# Designing a minibinder against the polyketide synthase FUM1

Our target was the highly reducing polyketide synthase FUM1 from the Colletotrichum orbiculare species complex, possibly a single domain of it.

Target sequence: MSNEELSRAVRELSSNIVSLQSDETTSFLATHIGKTLCEFQLRREPGLDLQARLTDIGMDSLVSIEIRAWIRQWLGVDLATLENVGSGNLHKLAVTVQKRMMIAKHNSKT

Starting binder: SEEERRKRLVEHRFSAMEEYLPYMTEEERKEFYAMKKKFVESGDVEKADAFLRRLLKKIFARQ

Here is the predicted structure of the unmutated complex.
């Protein structure tokens, strides 16, 4: 899936708050964030464990800056505190992104 | 191609670090742009990473 296709899918999910809050959306986000982290490191990940520690996937201070910029560009969310959550796993990161998407949707009315 | 992918990755890493330009010294900013040009042209992701990690460490040590 290209980044443009992902951005479109995220916009479609954001049109319905119930869909945006779902566990299916959490898994979708975690998978694509994980694939992008592997891509930043020129690695192929034949299967992602969404509960694996981010450090085991190669998350560190530089990679966290890169993924934050990517999330802002393609998912429309700014994770200013990404370094504070970088010690978790893909699932927890996806939950954080998902919550920020819901906040951003609310703020689009103001 | 793999070469184009490596060059795009180097460019993305430098672009993401531009958020930290205000925290660099003048000498660090000059070197940053020189290394960006050098490593984007070569596609040397490994050396680009090493440079950016050293720079980031210096910036955070001054915080």
């Amino acid at each position: 899936m290209s980044n443009e296709e992902l951005s479109r899918a995220v916009r479609e999910l954001s049109s319905n708050i119930v869909s945006l809050q779902s566990d299916e959306t959490t898994s979708f986000l975690a998978t694509h964030i994980g694939k992008t982290l592997c891509e930043f490191q020129l690695r192929r990940e034949p299967g992602l464990d969404l509960q694996a520690r981010l450090t085991d996937i190669g998350m560190d201070s530089l990679v966290s800056i890169e993924i934050r910029a990517w999330i802002r560009q393609w998912l429309g969310v700014d994770l200013a505190t990404l370094e504070n959550v970088g010690s978790g796993n893909l699932h927890k990161l996806a939950v954080t992104v998902q919550k920020r998407m819901m906040i951003a949707k609310h703020n689009s009315k103001t | 191609s793999e070469e184009e992918r490596r060059k795009r990755l180097v460019e993305h890493r430098f672009s993401a670090m531009e958020e930290y330009l205000p925290y660099m010294t003048e000498e660090e900013r000059k070197e940053f742009y020189a290394m960006k040009k050098k490593f984007v042209e070569s596609g040397d992701v490994e050396k680009a990473d090493a440079f950016l990690r050293r720079l980031l460490k210096k910036i955070f040590a001054r915080q």

Every structure and binding outcome here came from computation, and none was measured.

## Design 1

We begin in the binder's first helix, where swapping Ala16 to Ser and Met17 to Asp was predicted to weaken binding against the reference, our best design so far, here the starting one. Both swaps added polarity, but neither design had a reliable pose, so contacts could not explain the loss.

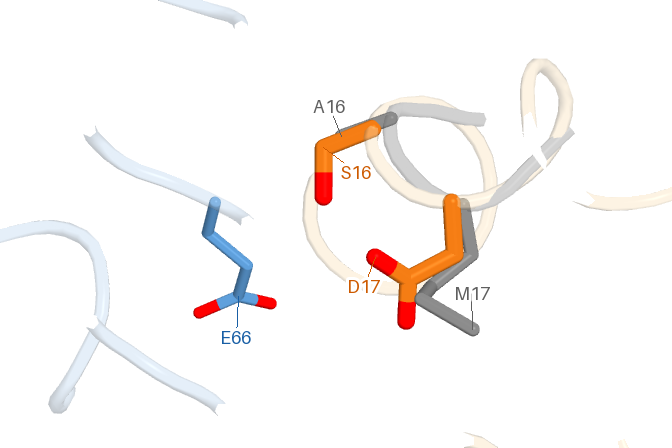
Ala16 to Ser and Met17 to Asp near target Glu66, with the old binder overlaid on the new pose, old side chains gray, new ones orange and target residues blue. Here and below, any dashes link polar atoms that lie close in one sampled model; the discussion ignores those that don't recur across predictions.

## Design 2

Next came His12 to Gly in the first helix and Leu52 to Lys in the third, and predicted affinity decreased. Glycine tends to loosen helices, and lysine put a charge where a hydrophobic group had been, but the pose remained too uncertain to blame either.

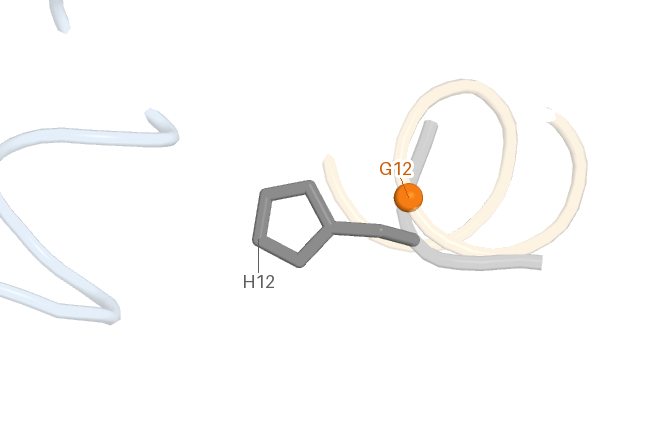
His12 to Gly, with the old binder overlaid on the new pose and no target residue close enough to draw.

## Design 3

Leu9 to Phe in the first helix, with Asp49 to Met in the third, was predicted to be deleterious. Adding hydrophobic bulk did not settle the binder on the target, leaving no contacts to interpret.

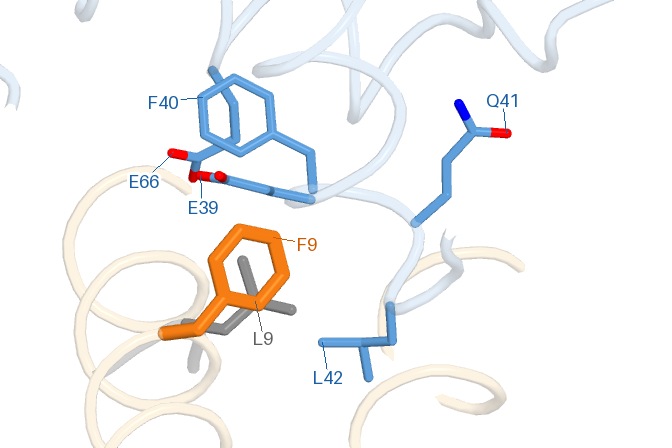
Leu9 to Phe, with target Glu39, Phe40, Leu42 and Glu66.

## Design 4

On its own, Arg13 to Ala in the first helix was predicted to be neutral. The arginine had no trustworthy placement, whereas the small alanine lay against target Glu66. That contact brought no clear gain, so we kept the starting design.

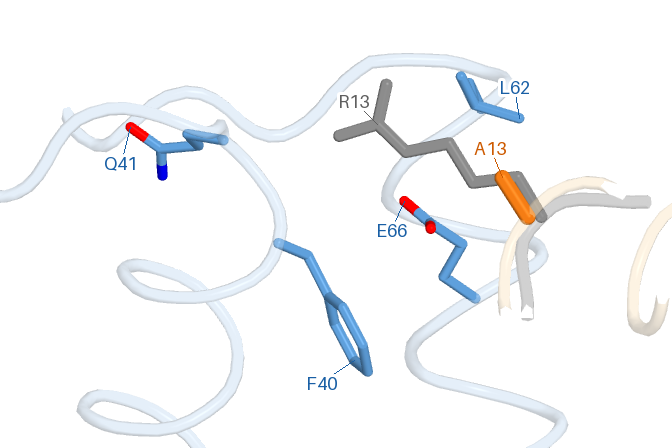
Arg13 to Ala, with target Phe40, Gln41, Leu62 and Glu66.

## Design 5

With Glu2 to Phe near the binder's N-terminus and Asp49 to Val, predicted affinity decreased. Both acids became hydrophobic, but no dependable pose emerged to explain the result.

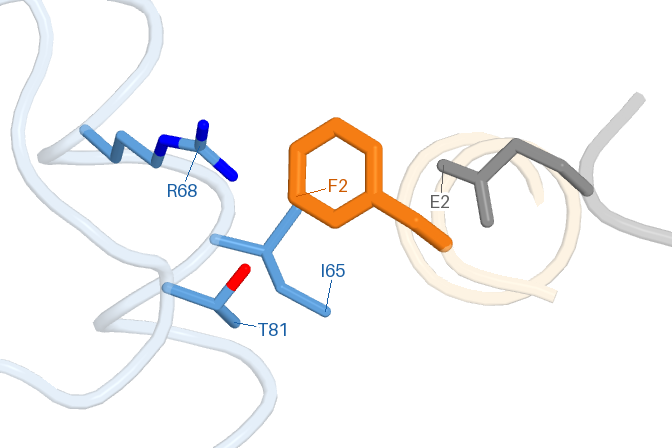
Glu2 to Phe, with the old binder overlaid on the new pose, near target Ile65, Arg68 and Thr81.

## Design 6

In the third helix, Leu52 to Ala and Arg53 to Gly were together predicted to weaken binding. Losing these long side chains may have cost surface or helix stability, though the docking was too uncertain to say.

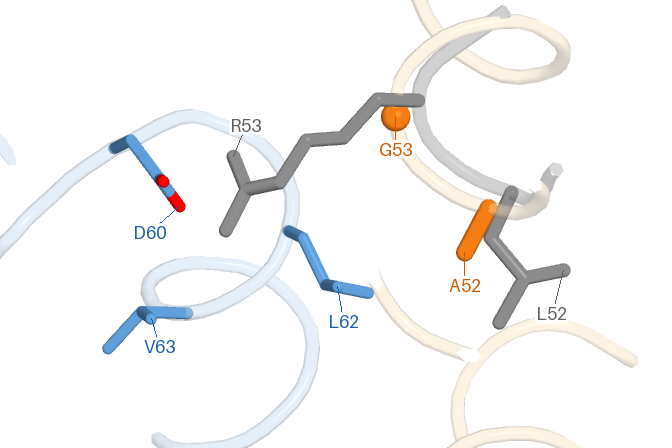
Arg53 to Gly and Leu52 to Ala, with target Asp60, Leu62 and Val63.

## Design 7

Pairing Ala16 to Pro with Leu52 to Ile was predicted to be deleterious. Proline lacks the backbone hydrogen a helix needs, which made it a plausible culprit, but we had neither reliable contacts nor a single swap to check.

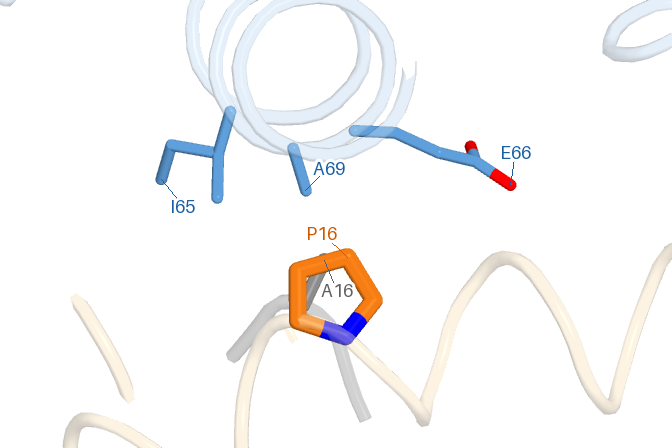
Ala16 to Pro, with target Ile65, Glu66 and Ala69.

## Design 8

Arg13 to Leu and Tyr20 to Leu, both in the first helix, decreased predicted affinity. The helix lost a charge and an aromatic ring, and its position stayed unresolved, as did the cause.

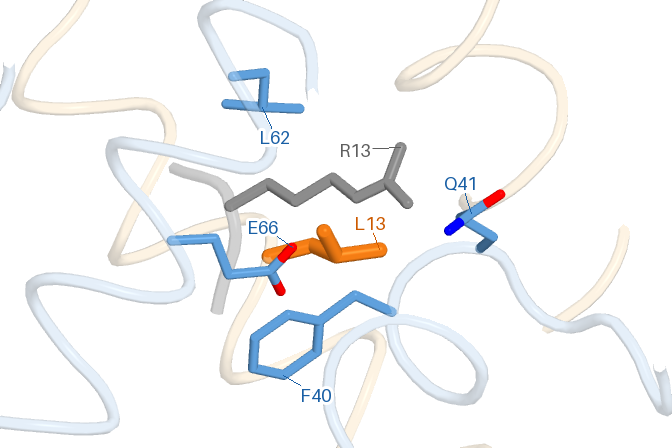
Arg13 to Leu, with target Phe40, Gln41, Leu62 and Glu66.

## Design 9

Swapping Arg13 to Tyr and Arg53 to Phe was predicted to weaken binding. Trading positive charges for rings gave no credible pose from which to read a reason.

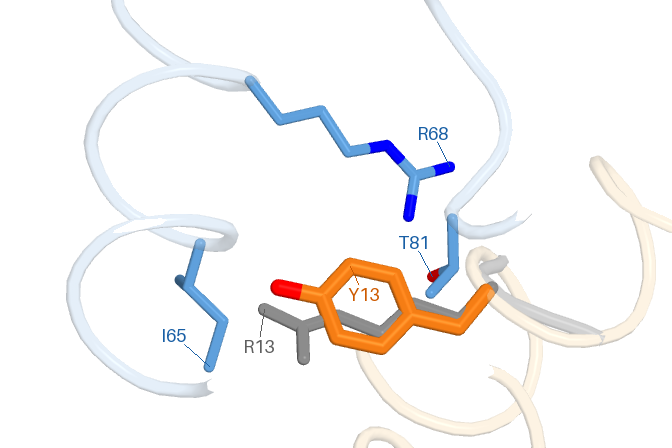
Arg13 to Tyr, with the old binder overlaid on the new pose, near target Ile65, Arg68 and Thr81.

## Design 10

When we combined Leu9 to Phe with Phe60 to Pro, predicted affinity decreased. Proline may have frayed the end of the third helix, although Phe9 had also featured in design 3, and no firm contacts separated the possibilities.

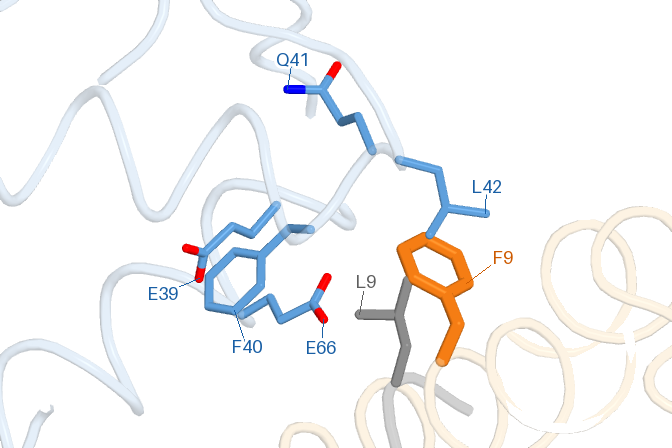
Leu9 to Phe, with target Glu39, Phe40, Leu42 and Glu66.

## Design 11

A single swap in the first helix, Glu19 to Trp, was predicted to be deleterious. The loss belonged to this exchange of an acid for a large ring, but without a reliable pose we could not see why.

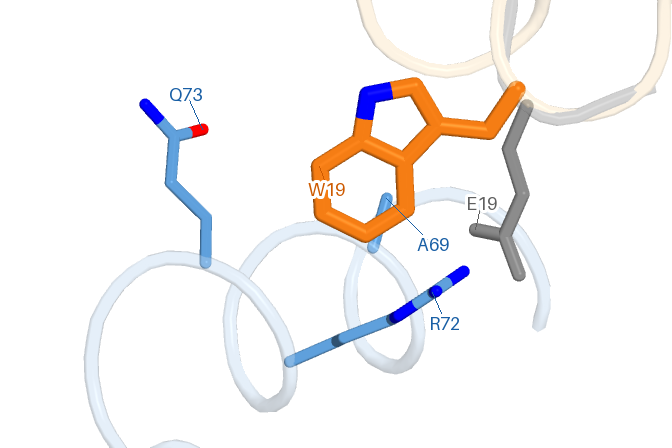
Glu19 to Trp, with the old binder overlaid on the new pose, near target Ala69, Arg72 and Gln73.

## Design 12

Tyr20 to Phe in the first helix, with Val45 to Tyr in the third, was predicted to strengthen binding. Where the pose had been uncertain, binder Phe20 now rested against target Ile65, a natural partner for a nonpolar ring. Binder Tyr45 packed against target Leu42 and hydrogen-bonded to the backbone of target Phe40, a reach that valine lacks. Either swap or both could have mattered, and the pair became the reference.

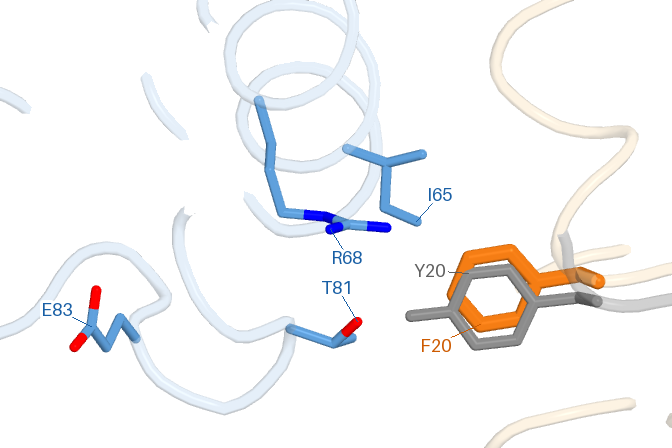
Tyr20 to Phe, with target Ile65, Arg68, Thr81 and Glu83.

## Design 13

We returned to Arg13 to Ala, and predicted affinity decreased sharply. In the reference, this arginine lay against target Leu62 and Glu66 and formed a salt bridge with the glutamate. With alanine, the pose became unreliable. A swap that had been neutral earlier apparently removed an anchor in this setting.

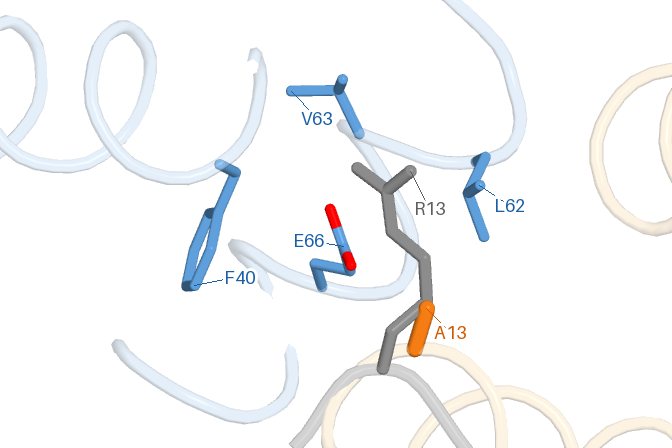
Arg13 to Ala, with target Phe40, Leu62, Val63 and Glu66.

## Design 14

Leu9 to Met and Arg53 to Lys were predicted to be strongly deleterious. Binder Leu9 had nestled against target Glu39, Phe40 and Leu42, while binder Arg53 had paired with target Asp60 and leaned on Leu62. The variant had no dependable pose despite conserving hydrophobicity and charge, suggesting that shape mattered at one or both sites.

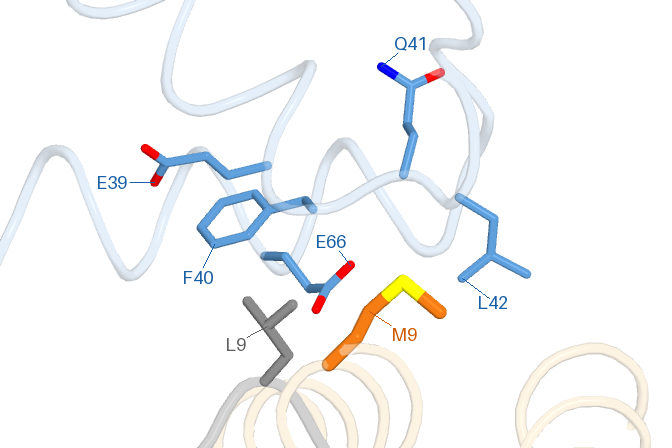
Leu9 to Met, with target Glu39, Phe40, Leu42 and Glu66.

## Design 15

Together, Arg13 to Lys and Arg53 to Phe were predicted to weaken binding greatly. The arginines had formed salt bridges with target Glu66 and Asp60, respectively, and the binder now lost its defined placement. Lysine offers fewer hydrogen bonds and phenylalanine no charge, so either could have contributed.

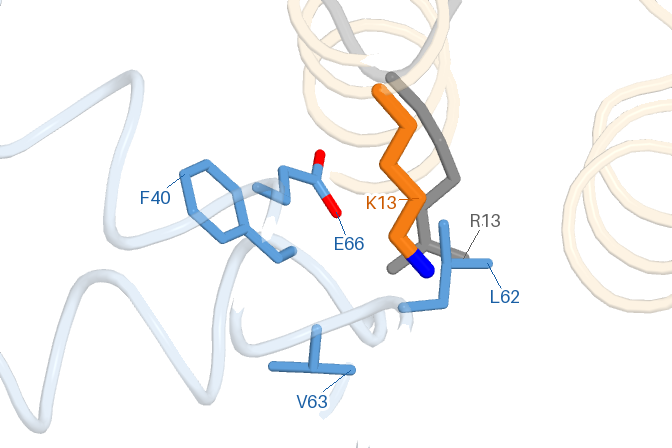
Arg13 to Lys, with the variant overlaid on the earlier pose, near target Phe40, Leu62 and Glu66.

## Design 16

Arg53 to Asn with Phe60 to Leu brought a large decrease in predicted affinity. Again the pose became uncertain. Binder Phe60 had only grazed target Ser61, so the likelier cause was the short, neutral asparagine, which could not reproduce the salt bridge to target Asp60.

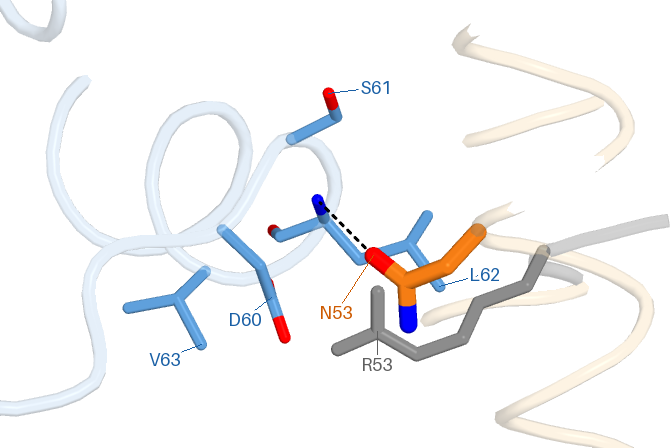
Arg53 to Asn, with target Asp60, Ser61, Leu62 and Val63.

## Design 17

Phe60 to Tyr alone was predicted to be beneficial. The old ring had brushed target Ser61, and the new one brushed both Ser61 and Ile65. A hydroxyl may suit this edge of the interface, but such faint contacts did not really explain the gain. We carried Tyr60 into the new reference.

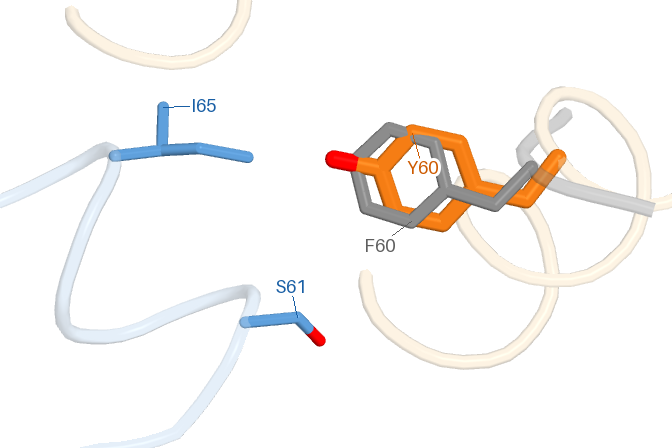
Phe60 to Tyr, with target Ser61 and Ile65.

## Design 18

Swapping Asp49 to Gln was predicted to weaken binding. Like the aspartate, the glutamine only skimmed target Leu62. Elsewhere, binder His12 gained a hydrogen bond to the backbone of target Glu66 and a contact with Ala69, while binder Arg13 lost its packing against target Leu62. These mixed shifts gave no clear explanation, and the reference stood.

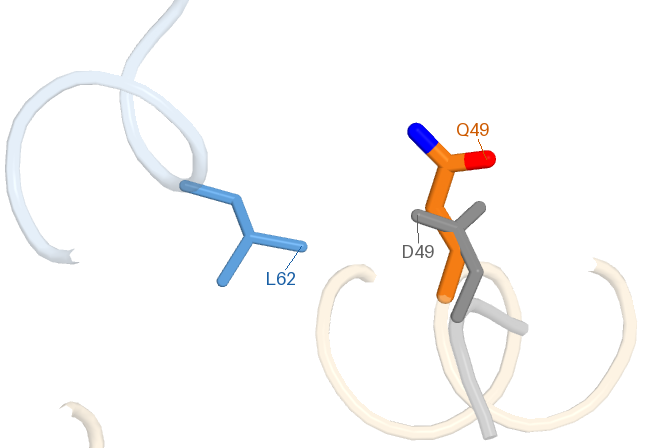
Asp49 to Gln, with target Leu62.

## Design 19

Arg13 to Ala combined with Asp49 to Gln was predicted to strengthen binding greatly. Binder Ala13 still touched target Glu66, though the arginine's salt bridge and its contact with target Leu62 were gone. Binder Gln49, unlike the barely engaged aspartate, hydrogen-bonded to target Gln41 and Glu66 and packed against Leu62.

The neighbors adjusted too. Binder His12 made the same gains as in design 18, binder Tyr45 traded its backbone hydrogen bond for packing against target Phe40, and binder Leu9 left target Glu39 and Leu42.

Why might the pair have worked, when neither swap had helped alone? Arginine may have offset the charge of binder Asp49 near target Glu66, yet blocked a glutamine from reaching that residue. Changing both would have removed the repulsion and opened the space. We kept both.

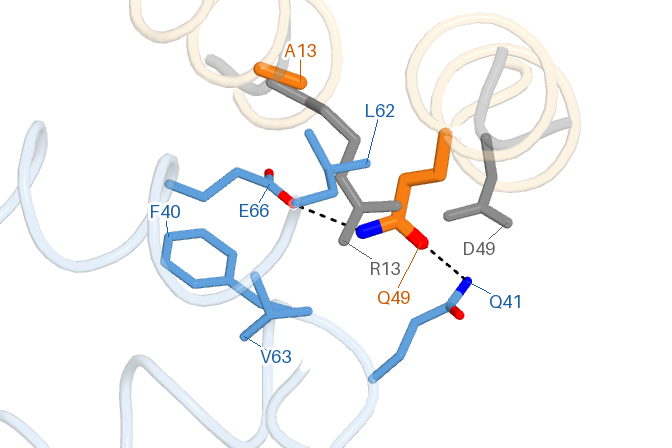
Arg13 to Ala and Asp49 to Gln, with target Phe40, Gln41, Leu62 and Glu66.

## What the predictions favored

Design 19 was the best overall, with a confidently modelled interface and far higher predicted affinity than the start. It carried Arg13 to Ala, Tyr20 to Phe, Val45 to Tyr, Asp49 to Gln and Phe60 to Tyr.

Final binder: SEEERRKRLVEHAFSAMEEFLPYMTEEERKEFYAMKKKFVESGDYEKAQAFLRRLLKKIYARQ

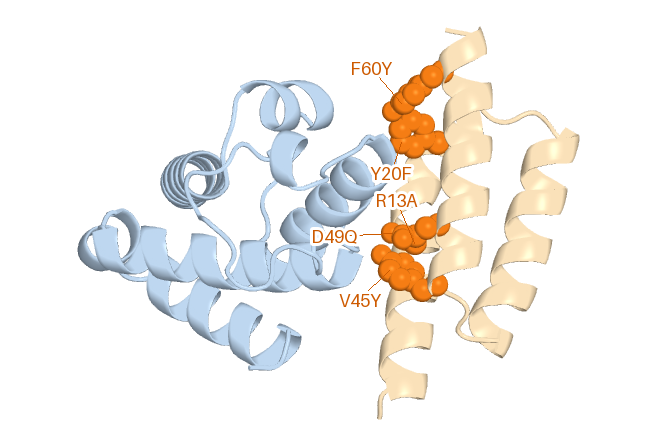
The final complex, with the target pale blue, the binder pale orange and side chains that differ from the start as orange spheres.

The predictions favored nonpolar side chains over target Leu62 and Ile65, supplied by binder Ala16, Met17, Phe20, Leu52 and Leu56. Target Phe40 was covered by binder Leu9, His12 and Tyr45, with the histidine also reaching target Ala69 and Trp70. Around this core, complementary charges paired binder Arg5 with target Glu39, binder Glu19 with target Arg68, and binder Arg53 with target Asp60. Tyrosine was preferred to phenylalanine at binder position 60.

At target Glu66, the predictions favored neutral hydrogen-bonding partners, binder His12, Tyr45 and Gln49, with a small Ala13 beside them. They argued against tryptophan at binder position 19 and, less directly because those swaps came in pairs, against replacing Leu9 or Arg53 or putting glycine or proline in the helices. Above all, they favored changing binder positions 13 and 49 together, and avoiding either swap alone.